Target, a bacterial tRNA-binding protein: MASIDDFQALDIRAGTITASKDFPEAVKPAYQLWIDFGEALGQKKSSAQLTDLYTKEELIGKQVLAVVNFPDRQIAGFRSEVLVLGLYSENGVVLIQPDKQIYNGSKLG

Starting binder, a 119-residue nanobody: QVQLVESGGGLVQPGGSLRLSCAASGFLLSEHGMYWVRQAPGKGPEWLSHMGLSGKYKKYTDSVKGRFTISRDNAKNTLYLQMNSLKPDDTAVYYCVAQVTLDPDFDYWGQGTQVTVSS

A model of the two together, with the target as the first chain:
Amino acid sequence: MASIDDFQALDIRAGTITASKDFPEAVKPAYQLWIDFGEALGQKKSSAQLTDLYTKEELIGKQVLAVVNFPDRQIAGFRSEVLVLGLYSENGVVLIQPDKQIYNGSKLG
Amino acid sequence: QVQLVESGGGLVQPGGSLRLSCAASGFLLSEHGMYWVRQAPGKGPEWLSHMGLSGKYKKYTDSVKGRFTISRDNAKNTLYLQMNSLKPDDTAVYYCVAQVTLDPDFDYWGQGTQVTVSS
């Protein structure tokens, strides 16, 4: 059973994808993403397995939610700094987005 | 505790067939994206096949399309890879992989099963 402290332990923020690239070194199909989380947090990088439902071009400009308080991870020489959140569908991962446009860095509560 | 255990590997002649099994415990295969990945000696890992949640969505890398078939048995919580028309280039350790986040660093991997194709 989870507690309110478990929920508070995750720092989840909204950000806007500013760039995306193919990630050919990844074992499973993935993109490299650059995401703007506003002035305080700045730009962060993530690897994300989104290739089934999204082109890398259509991702640019989308707002996403991400966990920003995990230790950085090295994935095939790429430093992944945040964990982008999504939902598993039959045909691939569907992104979670704010319902309305919001300032980058806004905290999930 | 989450665990993936592959079995069914072995030595086979070119043109032969093998069926690999991946038994899962601690979670339901039907709740995660499931993959087969292989790693040949001296090479990096290569994804081969992906099965979606319902088991109807199946995807294959080009090098195995038409020869390998992914399937599962929900009652046994077991994933399968049927490998036909095996070639020496298919020699590798084969891994079952479960995706639990969008970040592959958090994927669960089995210990692998060796497949050797030689005459």

Residues are numbered sequentially along each chain, not by an antibody scheme. The nanobody's CDR3 lay across target strands bearing Arg73, Ile75, Leu83 and Tyr88 or their neighbors. CDR2 met target Asp52, Glu90 and Asn91, while CDR1 and the framework met the target loop from Val27 to Pro29.

All structures and outcomes here are model predictions, plausible but untested by experiment. Each design was built on the best so far, called the reference, and compared with it.

## Design 1: Gly55Arg/Tyr57Arg

In the binder's CDR2, Gly55 grazed target Glu90, while Tyr57 hydrogen-bonded to target Asp52 and Glu90 and rested against Glu90 and Asn91. Predicted affinity was about unchanged, and the starting design remained the reference. Arg55 found no steady partner, and Arg57 touched and hydrogen-bonded to target Asn91. Despite the acidic surroundings, neither arginine formed a salt bridge.

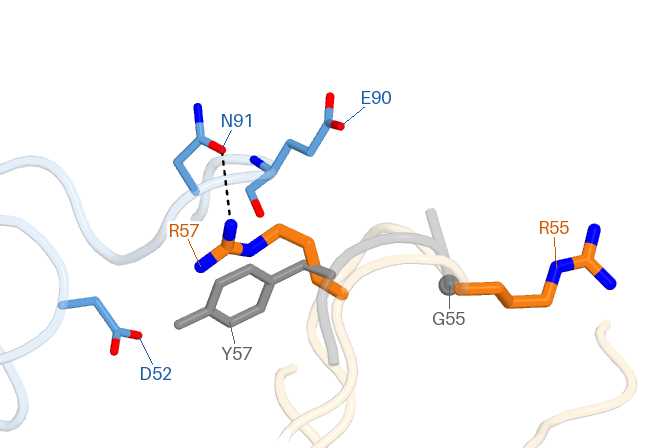
Gly55Arg/Tyr57Arg near target Asp52, Glu90 and Asn91, with old side chains gray, new ones orange and target residues blue. Here and below, any dashes link polar atoms that lie close in one sampled model; only those that persist from model to model count as bonds in the text.

## Design 2: Tyr35Lys/Leu53Asp

Binder Tyr35 in CDR1 lay against target Lys28, and Leu53 in CDR2 against target Tyr88. The pair was predicted to weaken binding and was dropped. The model could not place this binder reliably. A lysine facing another lysine, or a carboxylate replacing a nonpolar contact, could each have been costly.

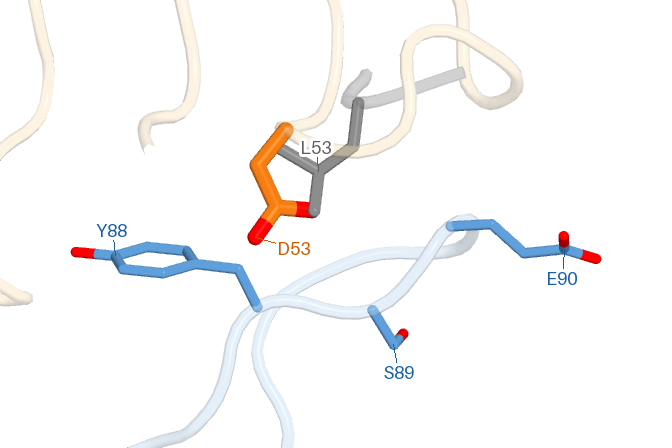
Leu53Asp beside target Tyr88, Ser89 and Glu90.

## Design 3: Gly55Asp/Leu102His

Binder Gly55 only brushed target Glu90. Leu102 in CDR3 nestled among target Leu50, Val84, Leu85, Gly86 and Val93, with its backbone bonded to Gln49. This design scored below the reference and gave no trustworthy complex. Histidine may have been too polar for that hydrophobic pocket, or Asp55 may have repelled target Glu90.

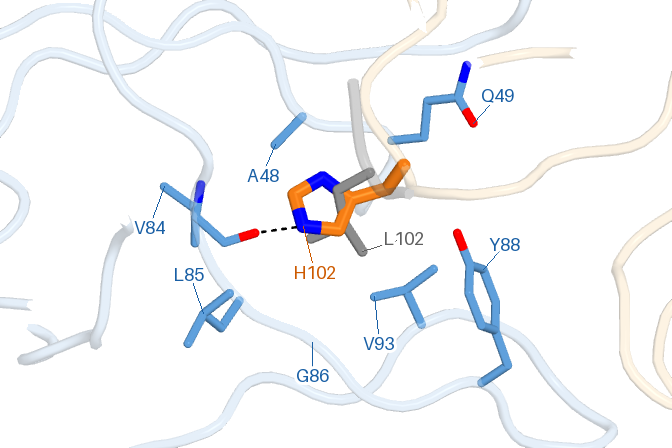
Leu102His among target Gln49, Val84, Leu85, Gly86 and Val93.

## Design 4: Gly55Ile/Val100Ile

Binder Gly55 and CDR3's Val100 made only glancing contact with target Glu90 and Tyr88, respectively. Predicted binding stayed level, so the reference stood. Ile100 gained a backbone hydrogen bond to target Tyr88, Ile55 engaged nothing consistently, and binder Ser54 lost a hydrogen bond to target Glu90. The added nonpolar bulk apparently found nothing to fill.

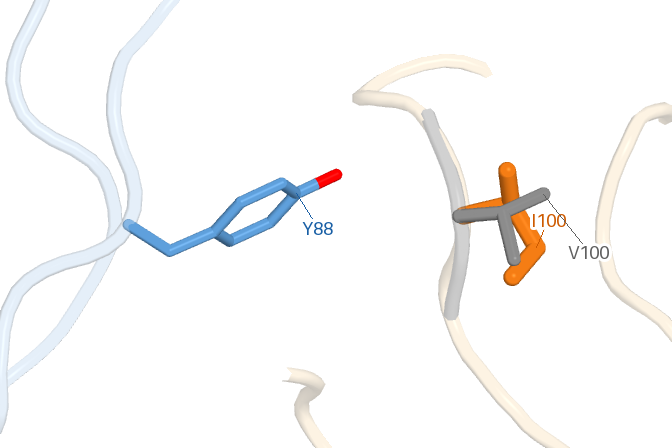
Val100Ile next to target Tyr88.

## Design 5: Gly52Arg/Gln99Ser

Binder Gly52 in CDR2 hardly reached target Glu90, and Gln99 in CDR3 leaned on target Gln49 and Tyr88. The design scored about even with the reference and was not kept. Arg52 formed a salt bridge with target Asp52 and a hydrogen bond to the Asn91 backbone, while Ser99 bonded to target Lys28. Gln99's packing and binder Tyr57's bond to target Asp52 were lost, so gains and losses may have canceled.

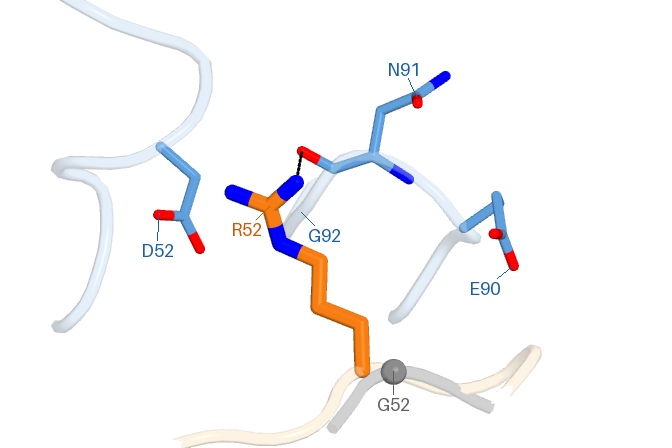
Gly52Arg among target Asp52, Glu90, Asn91 and Gly92.

## Design 6: Asp103Glu/Pro104Glu

In CDR3, binder Asp103 formed a salt bridge with target Arg73, and Pro104 sat against target Gln49 and Ile75. The result was a large predicted gain, and this design became the reference.

Glu103 kept the salt bridge, added hydrogen bonds to target Ser47 and Ser80, and touched Ile75. Glu104 lay against target Ala26, Val27 and Ile75 and hydrogen-bonded to the backbone of Val27 and Lys28. Glutamate is one carbon longer than aspartate, which probably brought the serines within reach, and its carboxylate can accept backbone hydrogen bonds as proline's ring cannot. Either substitution, or both, could account for the gain.

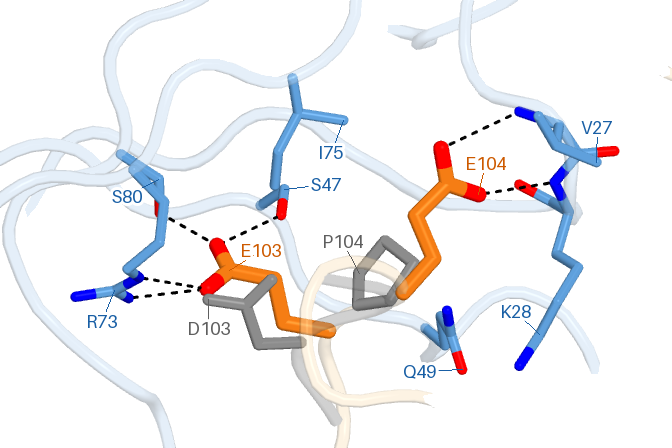
Asp103Glu/Pro104Glu with target Val27, Lys28, Ser47, Arg73, Ile75 and Ser80.

## Design 7: Leu53Phe/Glu104Ile

Binder Leu53 touched target Tyr88, and Glu104 held the backbone of target Val27 and Lys28. Predicted affinity was lower, leaving design 6 as the reference. Phe53 still met target Tyr88, but Ile104 touched only Gln49, and binder Val37 lost target Val27. Releasing that loop was a plausible cause, though the bulkier Phe53 may have contributed.

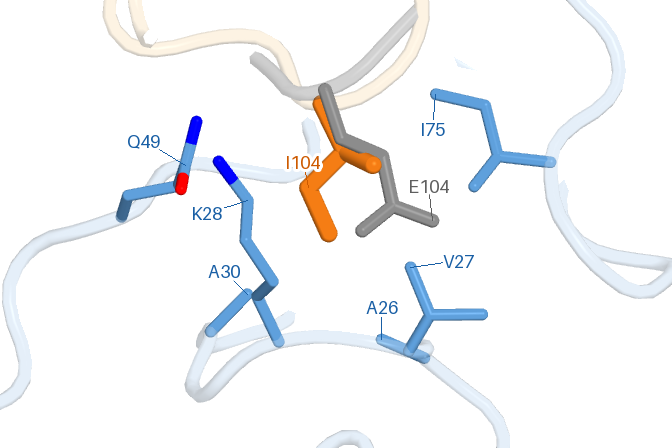
Glu104Ile near target Ala26, Val27, Lys28, Gln49 and Ile75.

## Design 8: Tyr35Ile/Ser54Val

Binder Tyr35 rested on target Lys28, while Ser54 in CDR2 now only skimmed target Glu90. These substitutions were predicted to impair binding and were set aside. Ile35 still touched target Lys28, Val54 lay against Glu90, and binder residues 53 to 56 gained backbone hydrogen bonds to Glu90. The added contacts did not explain the loss.

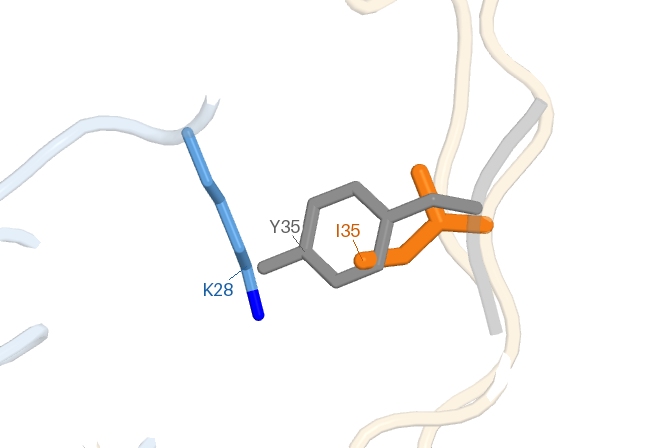
Tyr35Ile beside target Lys28.

## Design 9: Tyr57Val/Glu103Ser

Binder Tyr57 hydrogen-bonded to target Asp52, and Glu103 linked target Ser47, Ser80 and Arg73. The design scored below the reference, which was retained. Val57 contacted target Glu90 instead of Asp52, and Ser103 made only faint contacts. Serine probably lacked the reach and charge for this site, and a new salt bridge from binder Asp105 to target Arg73 did not offset the combined changes.

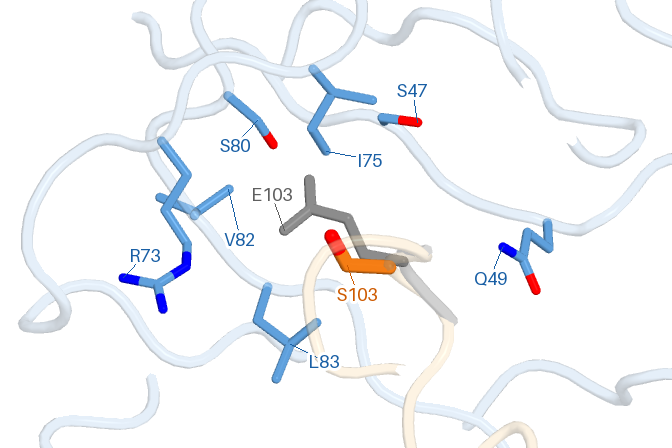
Glu103Ser near target Ser47, Arg73, Ile75 and Ser80.

## Design 10: Leu53Ala/Thr101Phe

Binder Leu53 lay against target Tyr88, while Thr101 in CDR3 touched target Leu83 and bonded to Tyr88 through its backbone. A predicted loss followed, and neither substitution was kept. Phe101 preserved threonine's contacts, but Ala53 had no lasting partner. Alanine was probably too short to reach target Tyr88, although a cost from the large Phe101 could not be excluded.

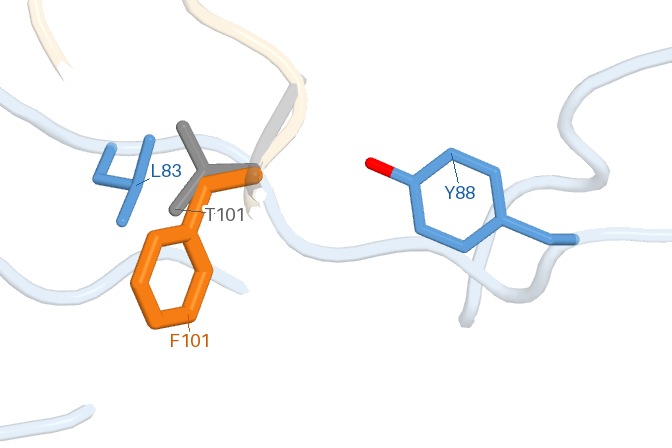
Thr101Phe with target Leu83 and Tyr88.

## Design 11: Asp105Glu/Phe106Ser

In CDR3, binder Asp105 contacted target Arg73 and Ile75, and Phe106 contacted target Phe70, Arg73 and Leu83. Predicted affinity hardly moved, and design 6 stayed the reference. Glu105 kept the same partners, Ser106 disengaged, and binder Glu103 gained packing against target Ser47 and Leu83. The aromatic ring either mattered less than its contacts suggested or was compensated for.

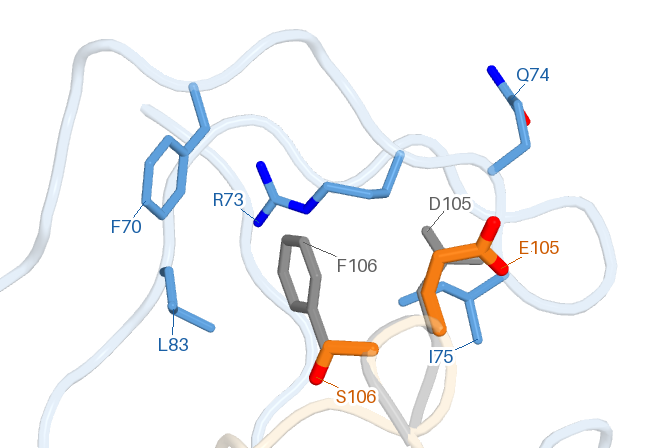
Asp105Glu/Phe106Ser near target Phe70, Arg73, Ile75 and Leu83.

## Design 12: Tyr35Phe/Glu103Asp

Binder Tyr35 touched target Lys28, and Glu103 engaged target Ser47, Arg73, Ile75 and Ser80. The pair was predicted to weaken binding and was discarded. Phe35 kept its contact, and Asp103 held target Arg73 and Ser80 but missed Ser47 and Ile75. This suggested that length mattered even with charge preserved, though Tyr35's hydroxyl was removed at the same time.

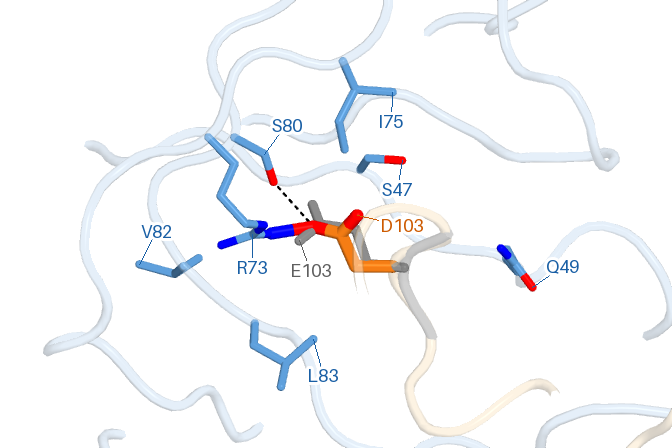
Glu103Asp among target Ser47, Arg73, Ile75 and Ser80.

## Design 13: Val100His/Leu102Met

Binder Val100 made a backbone hydrogen bond to target Tyr88, and Leu102 occupied the pocket at target Val84, Leu85, Gly86 and Val93. Predicted affinity fell, so the reference was unchanged. Both new residues kept these contacts, and Met102 also reached target Leu50. The contacts offered no clear explanation, though flexible methionine may pay more to settle into a pocket than leucine does.

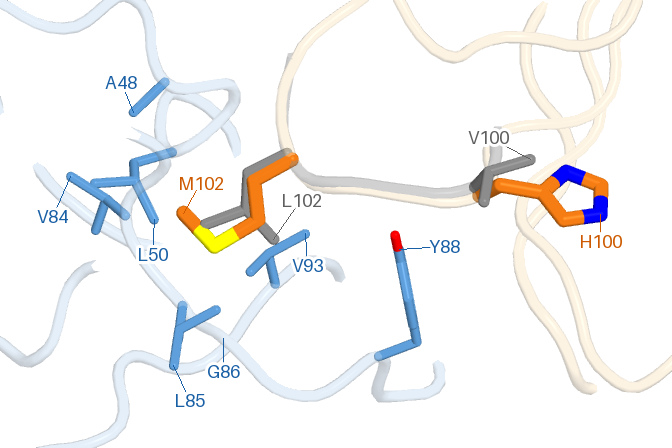
Val100His/Leu102Met with target Leu50, Val84, Leu85, Tyr88 and Val93.

## Design 14: Val100Thr/Glu103Gln

Binder Val100 was bonded through its backbone to target Tyr88, and Glu103 paired with target Arg73 beside Ser47 and Ser80. This design scored far below the reference and was dropped.

Gln103 hydrogen-bonded to target Ser46, Ser80 and the backbone of Ser47 and Val82, but the salt bridge was gone. Thr100 lost its bond, and binder Phe106 left target Phe70 and Leu83. Glutamine has glutamate's length without its charge, so neutral hydrogen bonds seemed a poor replacement, although Thr100 may have shared the cost.

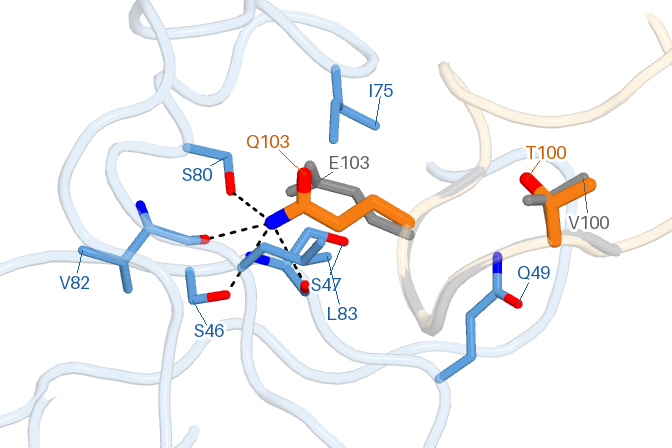
Val100Thr/Glu103Gln near target Ser46, Ser47, Ser80 and Val82.

## Design 15: Thr101His/Glu103Asp

Binder Thr101 contacted target Leu83 and Tyr88, and Glu103 spanned target Ser47, Ser80 and Arg73. The predicted loss was large, and design 6 remained the reference. No dependable binding geometry emerged. Asp103 had been present in well-defined complexes before, so His101, alone or combined with it, was the likelier source of disruption.

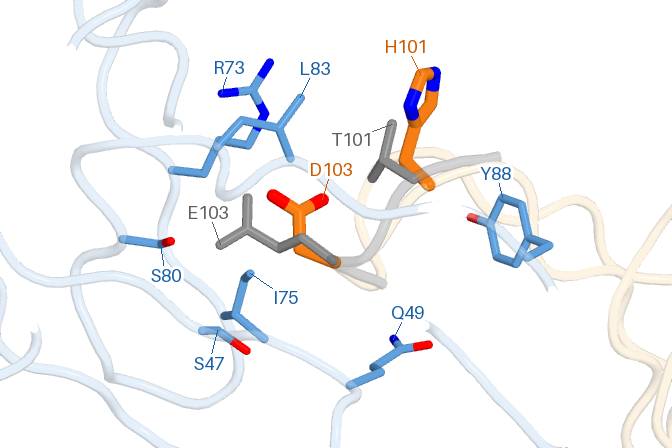
Thr101His/Glu103Asp near target Ser47, Arg73, Ser80, Leu83 and Tyr88.

## Design 16: Gly33Tyr/Leu53Ile

Binder Gly33 in CDR1 had no consistent partner, and Leu53 touched target Tyr88. The substitutions were predicted to improve binding, making this the new reference.

Tyr33 lay against target Tyr88 and Gly92 and hydrogen-bonded to the backbone of Ser89 and Gly92. Ile53 kept the Tyr88 contact, while binder His50 and Tyr57 gained contacts with target Asp52. Filling the space beside glycine probably helped, though Ile53's share was not isolated.

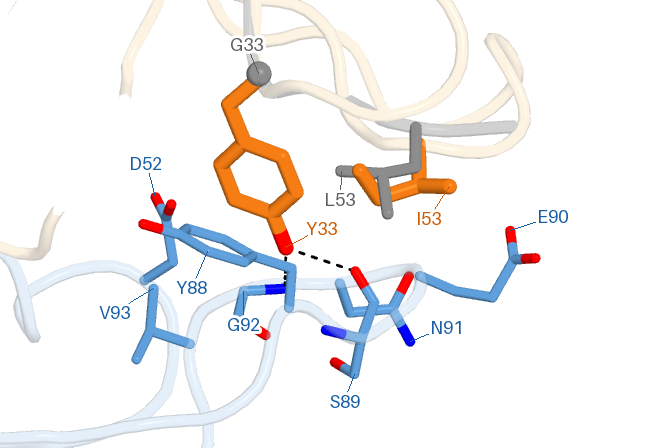
Gly33Tyr/Leu53Ile with target Asp52, Tyr88, Ser89 and Gly92.

## Design 17: Gln99Asp/Glu103Tyr

Binder Gln99 hydrogen-bonded to target Gln49 and touched Tyr88, while Glu103 held target Arg73, Ser47 and Ser80. Predicted affinity was much lower, and design 16 stood.

Asp99 added a salt bridge to target Lys28. Tyr103 packed broadly and bonded to the backbone of target Val82 and Leu83, but could not form a salt bridge. Binder Val100 and Leu102 lost their backbone bonds to target Tyr88 and Gln49, suggesting that the bulky ring, or Asp99, had shifted CDR3.

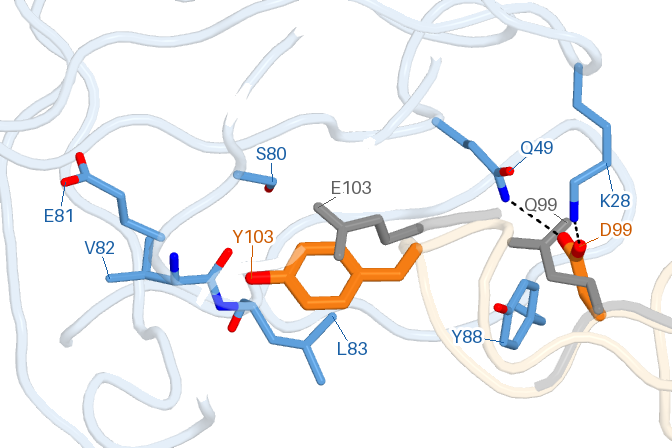
Gln99Asp/Glu103Tyr among target Lys28, Gln49, Ser80, Val82 and Leu83.

## Design 18: Tyr33Leu/Ser54Arg

Binder Tyr33 touched target Tyr88 and Gly92 and bonded to the backbone of Ser89 and Gly92, while Ser54 hydrogen-bonded to target Glu90. This design scored above the reference and replaced it.

Leu33 kept the packing without the hydrogen bonds, suggesting that filling the space mattered more than the hydroxyl. Arg54 and binder Gly55 bonded to target Glu90 through their backbones, and binder Ile53 reached target Ser89. Arginine's charge may have suited this acidic loop, but no salt bridge appeared.

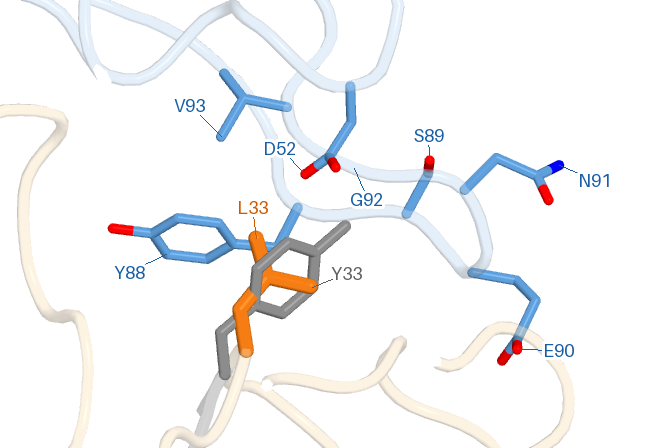
Tyr33Leu near target Tyr88, Ser89, Glu90 and Gly92.

## What the target wanted

Design 18 was the best overall, carrying Gly33Leu/Leu53Ile/Ser54Arg/Asp103Glu/Pro104Glu, with a confidently modeled interface and predicted affinity far higher than the start.

Final sequence: QVQLVESGGGLVQPGGSLRLSCAASGFLLSEHLMYWVRQAPGKGPEWLSHMGIRGKYKKYTDSVKGRFTISRDNAKNTLYLQMNSLKPDDTAVYYCVAQVTLEEDFDYWGQGTQVTVSS

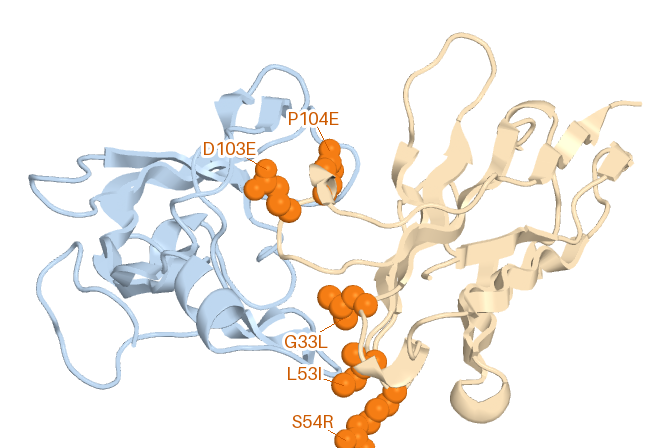
The whole final complex, with the target pale blue, the binder pale orange and side chains that differ from the start as orange spheres.

Because substitutions came in pairs, preferences at single positions remained inferences. The predictions favored a CDR3 with leucine at 102 in the target's hydrophobic pocket, glutamate at 103 to reach target Arg73 and Ser80 together with Ser47, and glutamate at 104 to bind the target's Val27 and Lys28 backbone. Around target Tyr88, they favored medium-sized nonpolar side chains at binder positions 33 and 53, with compact residues at 100 and 101. The best design also kept Tyr35 against target Lys28 and Tyr57 against target Asp52, with Arg54 near target Glu90. Binder positions 55, 105 and 106 appeared more tolerant.

The predictions argued against shortening or neutralizing binder Glu103, placing histidine at 100 to 102, or replacing Tyr35. Extra contacts alone did not ensure a predicted gain, particularly when the salt bridge to target Arg73 or CDR3's backbone hydrogen bonds were given up.